Designing a minibinder against phage tail tube protein FII

The target was phage tail tube protein FII from an unclassified Candidatus Kentron, possibly a single domain of it.

Target sequence: MADTTKTDKAPSVKYHLGVAFEIGGKEIALDPSTALNEIKYKGMECALPNRVPLGDVRNIFDSVLDDLGVDFTWGQIEEETKDIPIINKMTDLLGDAGLAIEEFRLKLPPSHKQGKDGNPVALSETEKGLTRFTVGMSMIWDTQGVEGEKEGKLFGNVYLKGLYFKVIK

Starting binder sequence: GPKVRREIYLVILRFQNGDEEIEIRILFVMEIIESEDEEEEEENEEDERILEELIEQIKSLRFEAFQ

Structure prediction before any mutation:
Amino acid sequence: MADTTKTDKAPSVKYHLGVAFEIGGKEIALDPSTALNEIKYKGMECALPNRVPLGDVRNIFDSVLDDLGVDFTWGQIEEETKDIPIINKMTDLLGDAGLAIEEFRLKLPPSHKQGKDGNPVALSETEKGLTRFTVGMSMIWDTQGVEGEKEGKLFGNVYLKGLYFKVIK
Amino acid sequence: GPKVRREIYLVILRFQNGDEEIEIRILFVMEIIESEDEEEEEENEEDERILEELIEQIKSLRFEAFQ
Repeated sequence: MADTTKTDKAPSVKYHLGVAFEIGGKEIALDPSTALNEIKYKGMECALPNRVPLGDVRNIFDSVLDDLGVDFTWGQIEEETKDIPIINKMTDLLGDAGLAIEEFRLKLPPSHKQGKDGNPVALSETEKGLTRFTVGMSMIWDTQGVEGEKEGKLFGNVYLKGLYFKVIK
Repeated sequence: GPKVRREIYLVILRFQNGDEEIEIRILFVMEIIESEDEEEEEENEEDERILEELIEQIKSLRFEAFQ
């Protein structure tokens, strides 16, 4: 009773390896786009499916940037802006904003190439590409929270509604 | 009623972070509430000039890594 189907009909489902990071005390799961069996030769690409609110800027900014490997703090921004009129107000207002991840993409380079006999051959250190990531974040006040929106008045008729920033490594 | 104009300003900051150069791209989203009164047109123009000067000041900021 030998089974002639010993792998003659593989499942059509392909498995993907996802990646999760801990950023600002939250688990950030990235959706994969590279099948598990292809990662060696193609590398891995994954991206954030939905925005993730992280908390108030003043409370969480430093931890978030540190988790992303960026040595940059809210205190440095405060120190550089404290004596600059209007800009120091922008810093103070943004400190009360909500920080959220809007975009997070990760690209891992391939680790192998196909050898002349079809077997995988590890890439040398000079052949390996670099890991790349891009993180886009926003500082905005919740419009549906306490007052629908914080005014963000800077001067005269001008209002700060928020900002979006992107860290590219 | 009053007119609301949305302005977006791009600021790019570059600095050294240890052994790497970091680029941060910032989009500031501003709203400007404009009055239709003729007397206030000069105030609107002044506010816009001040805002443009403010953006230039932000572009001139320099941050150094402290680690």

Every structure and binding outcome described here was predicted by computer, not measured.

1. Swapping in E23Y/A65V/Q67H was predicted to leave the binder as good as the starting design. Position 23, on the binder's second strand, only grazed target K166 and I168 with either side chain, and loop position 67 stayed at the fringe of target D71. V65 gained packing against D71, but the binder lost contacts elsewhere with target G69, F72 and K169. The starting design remained the best so far.

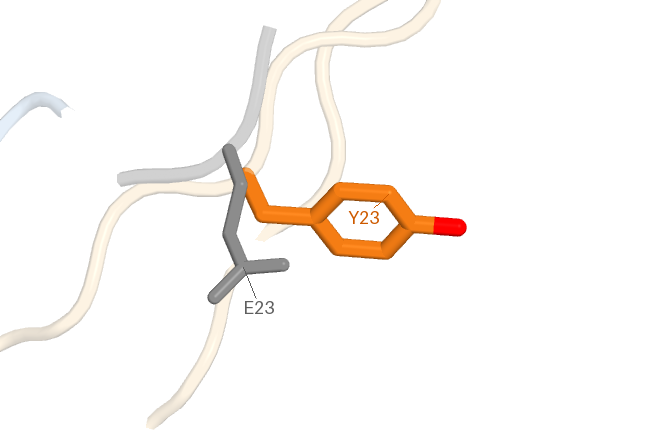
Close-up of E23Y, with the old side chain gray and the new one orange; target residues, blue in these views, are too distant to be drawn here. The close-ups each come from a single predicted structure, whose polar contacts are dashed; the discussion ignores those that don't recur across predictions.

2. The short version for M30K was a prediction of far better binding. M30, on the second strand, had packed against the hydrophobic target residues L154 and L160, whereas K30 lay against V158 in a shifted pose. The binder's strand still paired with the target's through backbone hydrogen bonds, but its register had slid by two residues. Binder V29 now paired with target Y159, binder F28 took over the site at L154 and L160, and binder E21 gained backbone bonding and packing with target I168. Lysine is costly to bury, so it may have favored a register in which its charged tip could reach water. The gain probably came from this whole rearrangement, and M30K was carried forward.

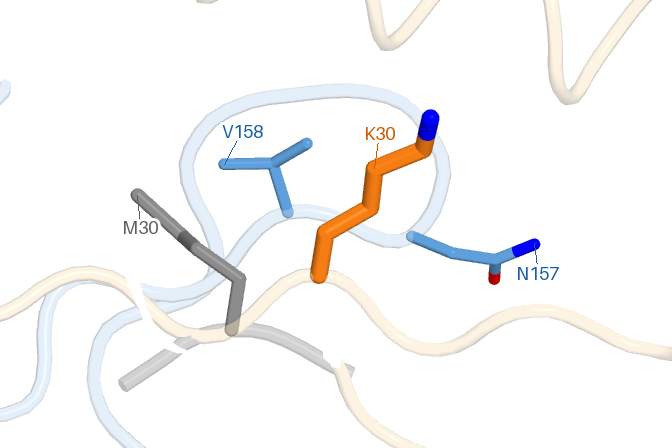
Close-up of M30K beside target N157 and V158, with the old binder laid onto the new pose.

3. For L54K, predicted binding to the target was lower than that of the best design so far. L54, on the binder's helix, had packed against target I86, I87 and M90, and K54 kept only I86. A branched, nonpolar leucine suits such a greasy patch, while lysine probably covered it poorly and brought a charge with no partner. Leucine was retained.

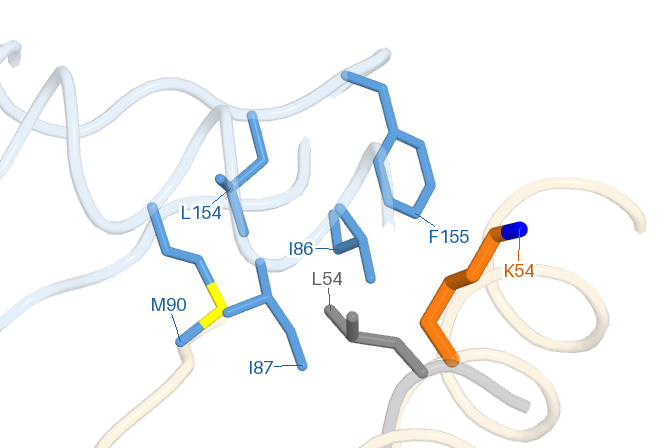
Close-up of L54K with target I86, I87, M90, L154 and F155.

4. The replacement R6N matched the best design so far in predicted binding. R6, on the binder's first strand, had formed a salt bridge with target E149, and the shorter, neutral asparagine made no lasting contact. The bridge apparently contributed little, as is common for ion pairs exposed to water. R6N was not adopted.

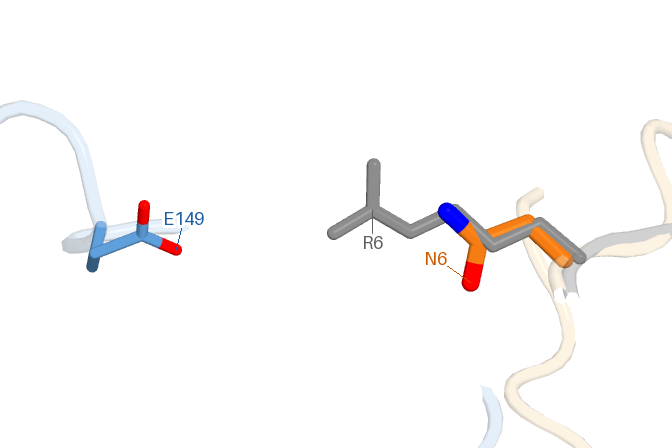
Close-up of R6N with target E149.

5. E23D/L27F/V29L likely made the binder neither tighter nor looser than the best design so far. All three positions lay on the second strand and kept their backbone hydrogen bonds: 23 with target K166, 27 with K161 and G162, and 29 with Y159. F27 packed against target Y164 where leucine had touched K161, and L29 rested on K161 as valine had. Strand pairing uses main-chain atoms, which may explain the tolerance for different side chains. The variant was set aside.

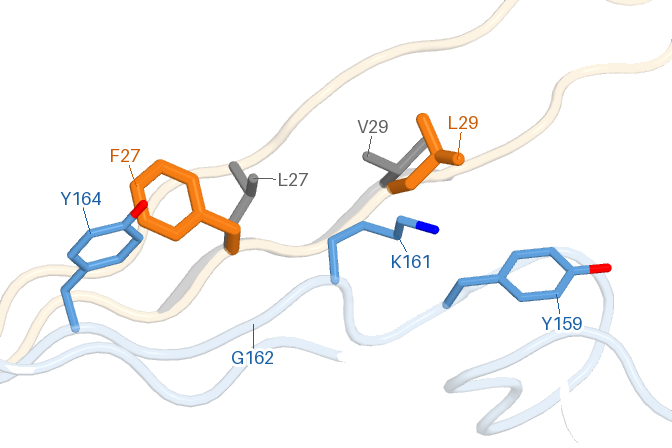
Close-up of L27F and V29L with target Y159, K161, G162 and Y164.

6. V29E/E31I/E40V yielded a binder predicted to grip the target more firmly than the best design so far. E29 preserved valine's backbone bonding to target Y159 and its packing on K161, and added a salt bridge to that lysine. I31, like the glutamate before it, paired with target N157 and lay against Y159, but offered the ring a nonpolar side chain well suited to a strand. Helix position 40 made no stable contact in either form. The new charge pair and the isoleucine were both plausible contributors, although neither was tested alone. All three replacements were carried forward.

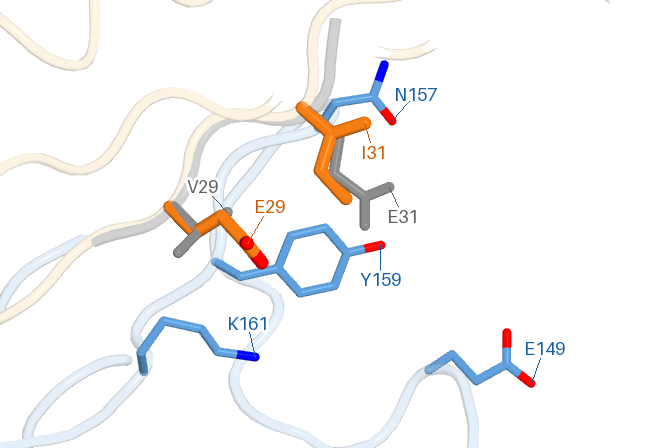
Close-up of V29E and E31I with target E149, N157, Y159 and K161.

7. Swapping in L27F/I50E/S60Q was predicted to leave an equally good binder. F27 kept the backbone bonds to target K161 and G162 but lost leucine's packing on K161. On the binder's helix, E50 still lay against target F155 as isoleucine had, and position 60 stayed clear of the target. Acceptance of a charged residue at 50 suggested that this contact was partly exposed to water. The best design so far was unchanged.

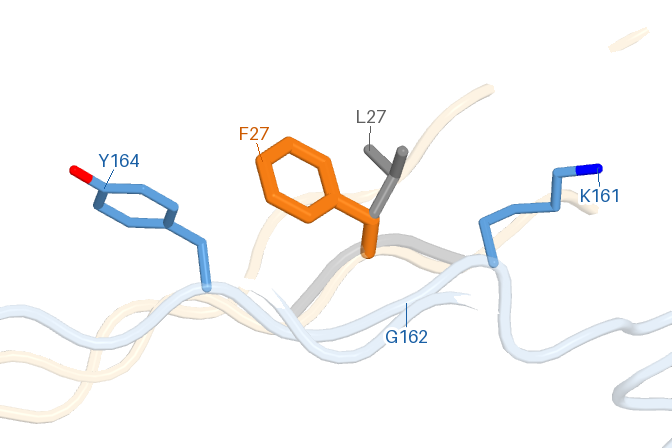
Close-up of L27F with target K161, G162 and Y164.

8. For I8N/L27F/F28L, the short version was likely better binding. Position 8, on the first strand, had no persistent target contact before or after. F27 kept its backbone bonds and packed on target G162 in place of K161. F28 had reached target M90, L154 and L160, while the smaller L28 touched only L160, and the binder's helix lost some packing on G156, V158 and M90. These contacts did not explain the improvement. L27F had appeared in two neutral variants, which hinted at a role for the other replacements or the combination, but none was isolated. The whole set was carried forward.

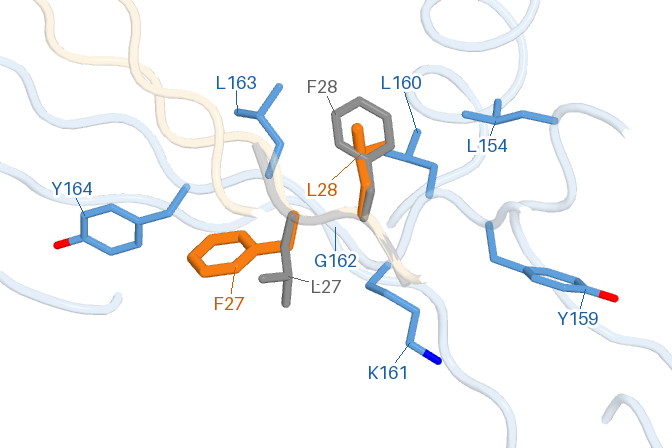
Close-up of L27F and F28L with target L154 and the strand from Y159 to Y164.

9. For I50M, computed binding held steady against the best design so far. The flexible methionine packed on F155 in a target loop just as isoleucine had, and nearby binder L54 regained its contact with target M90. Together with the earlier glutamate, this suggested that position 50 had loose requirements. Isoleucine stayed.

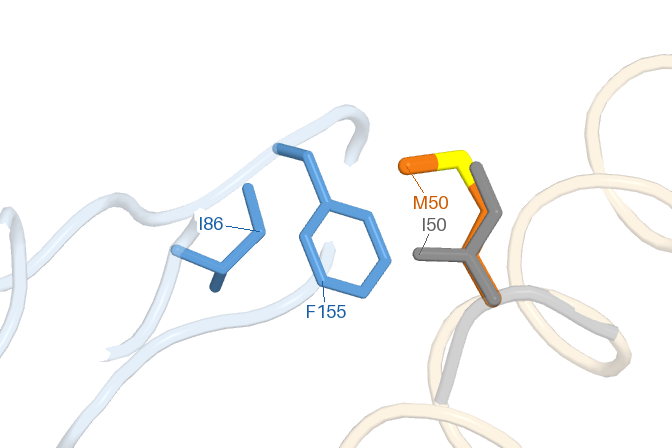
Close-up of I50M with target I86 and F155.

10. The set Q57N/I58V/F66Y underperformed the best design so far in the predictions. Helix position 57 was only marginally in contact with either side chain. Its neighbor I58 had packed on target I87 and M90, and the shorter valine reached only I87. In the binder's terminal loop, F66 had rested on target V70 and F72, whereas Y66 held no stable contact, perhaps because its hydroxyl suited that nonpolar surface poorly. Binder I26 also lost its contact with M90. Reduced hydrophobic packing was a likely cause, though the blame could not be assigned to one replacement. None was kept.

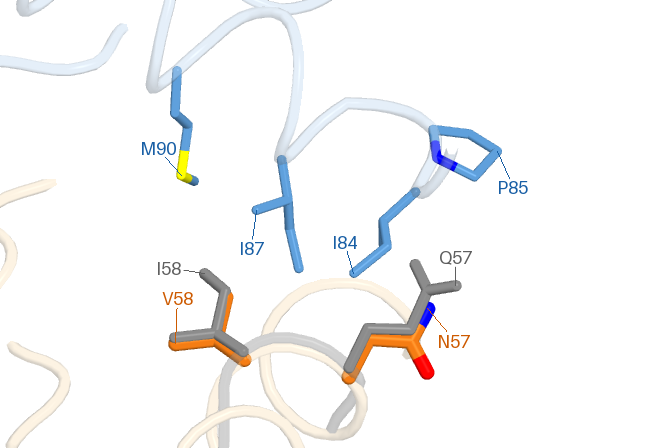
Close-up of I58V and Q57N with target I84, P85, I87 and M90.

11. E20L likely made the binder no tighter and no looser than the best design so far. E20, near the start of the second strand, had packed against target K169. Leucine kept that contact and added V167, while binder D19 also came to rest on K169. Extra packing at this end of the paired strands seemed to be worth little, and the replacement was not adopted.

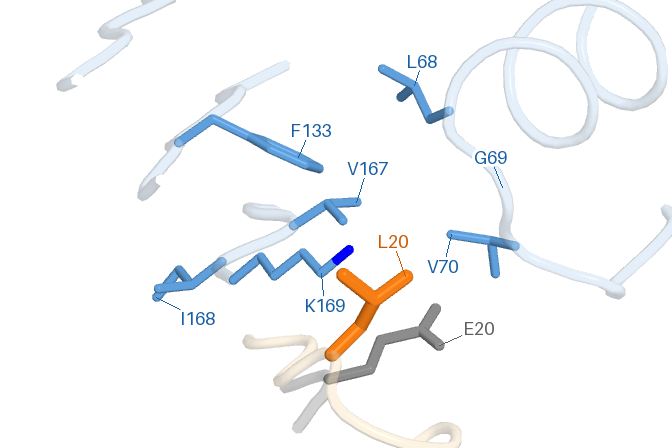
Close-up of E20L with nearby target residues, including V70, V167, I168 and K169.

12. I26T/I50M/E64K yielded a binder expected to grip the target just as firmly as the best design so far. I26, on the second strand, had packed on target M90 and L163, which the smaller, more polar threonine only brushed. M50 stayed on target F155, and loop residue K64 kept a backbone hydrogen bond to target E80 while removing a like-charge pairing with it. The binder's helix gained packing on target G156 and M90. Either the looser fit at 26 mattered little or these other changes offset it. The variant was not carried forward.

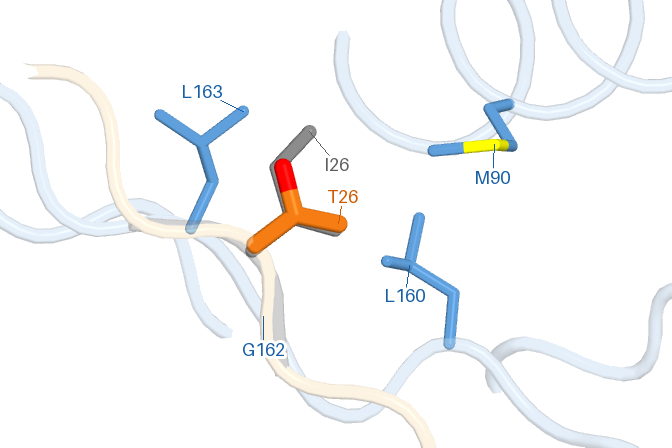
Close-up of I26T with target M90, L160, G162 and L163.

13. Swapping in E64K alone was predicted to leave the binder about as strong as the best design so far. Binder E64 had placed its negative charge close to E80, on a target helix. Lysine removed that potential repulsion and packed against E80, but formed no salt bridge. The hydrogen bond from the binder's backbone persisted with either residue, and the side chain's charge seemed unimportant. Glutamate was retained.

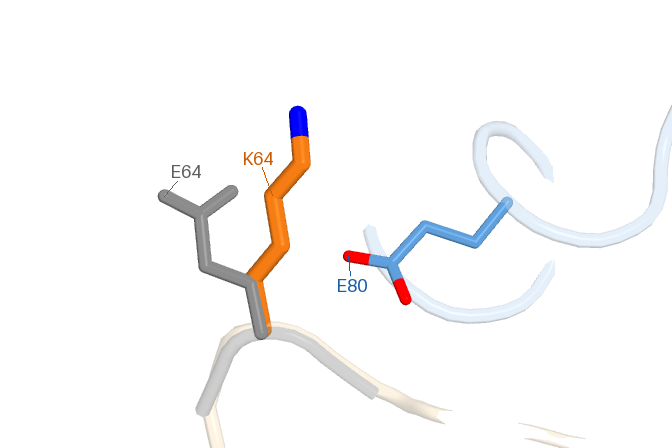
Close-up of E64K with target E80.

14. The short version for R14I/E20L/S60Q was likely no change in binding. Neither position 14 on the first strand nor position 60 on the helix engaged the target, before or after. L20 again kept the contact with target K169, this time adding V70 rather than V167. Its changing partner suggested that leucine had no well-defined pocket there. The best design so far stood.

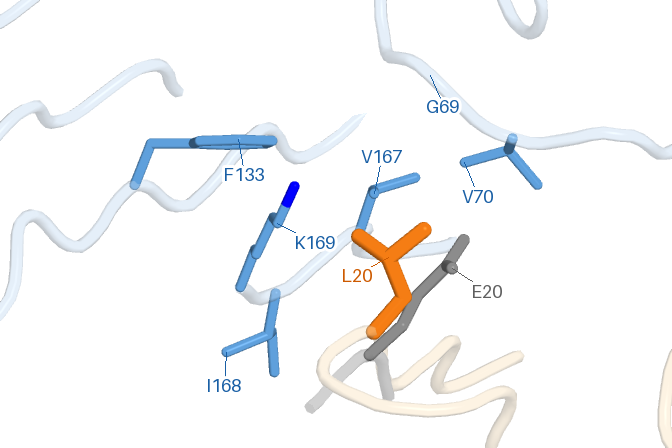
Close-up of E20L with nearby target residues, including G69, V70, V167 and K169.

15. For E29D/L54Y/Q57L, predicted binding was far lower than that of the best design so far. D29 preserved the backbone bonding to target Y159 and the packing and salt bridge with K161, although aspartate is shorter and generally less suited to a strand. On the helix, the bulky Y54 packed on target P85 and I86 and gave up leucine's contact with I87, which L57 now packed against. Binder L51 replaced D47 against target V158, and binder R6 came close to the like-charged target K161. As with lysine earlier, position 54 had lost I87, making tyrosine a reasonable suspect, but its effect was not isolated. All three replacements were discarded.

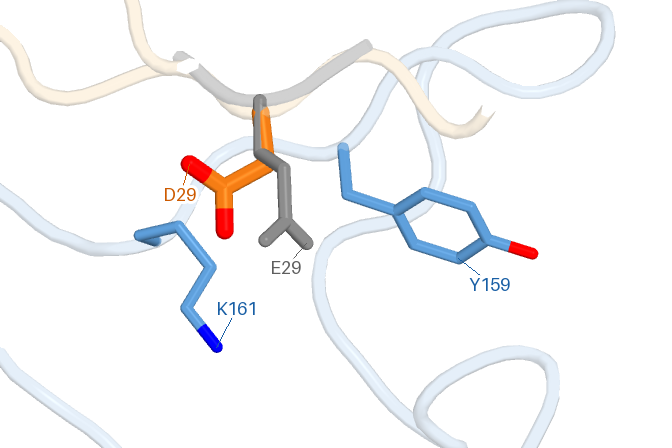
Close-up of E29D with target Y159 and K161.

16. The set R6Y/I50E/E64K was predicted to match the best design so far. R6 by now sat near the like-charged target K150, and tyrosine removed that pairing without making a lasting contact of its own. E50 again lay on target F155, and K64 on E80. Binder N8 gained a hydrogen bond to target K161, and the helix gained packing on G156 and M90. These changes brought no clear net benefit, in keeping with earlier variants at all three positions, and the set was not adopted.

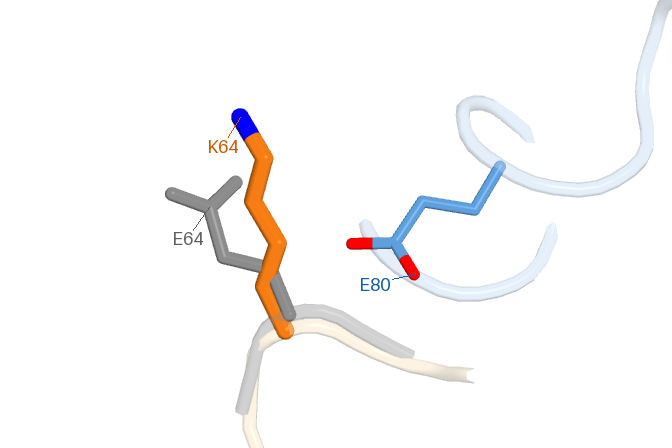
Close-up of E64K with target E80.

The best design overall was variant 8, which carried I8N/L27F/F28L/V29E/M30K/E31I/E40V. It was predicted to bind far better than the starting design, and its interface was modelled with confidence.

Final binder sequence: GPKVRRENYLVILRFQNGDEEIEIRIFLEKIIIESEDEEVEEENEEDERILEELIEQIKSLRFEAFQ

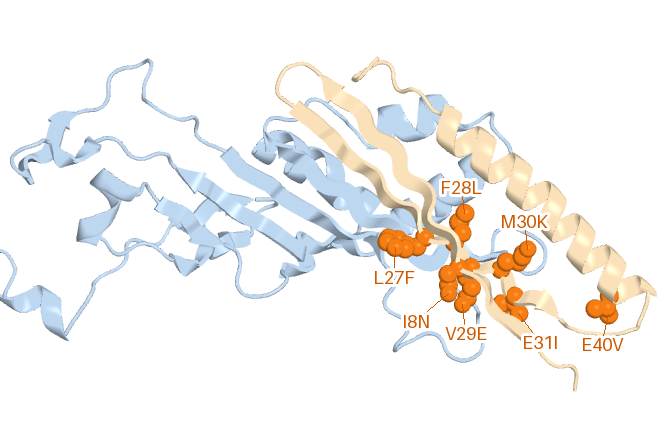
The final complex, with the target pale blue, the binder pale orange and the side chains that differ from the start shown as orange spheres.

For this target, the predictions favored a binder strand that paired with target N157 to I168 through the backbone of binder positions 21, 23, 25, 27, 29 and 31. Lysine at 30, the one replacement shown to help on its own, came with this register. The favored strand also had glutamate at 29 beside target K161, isoleucine at 31 on Y159, phenylalanine at 27 over G162 and leucine at 28 on L160, although these arrived in groups.

Beside the strand, the predictions favored nonpolar cover for the target's hydrophobic surface: binder L54 and I58 on I86, I87 and M90, and binder F63 and F66 around V70, F72 and I77. They argued against lysine at 54 and, less directly, against sets that put tyrosine at 54 or combined a smaller residue at 58 with tyrosine at 66. Binder positions 6, 20, 50 and 64 tolerated varied side chains, and adjusting charge or packing there offered little predicted gain.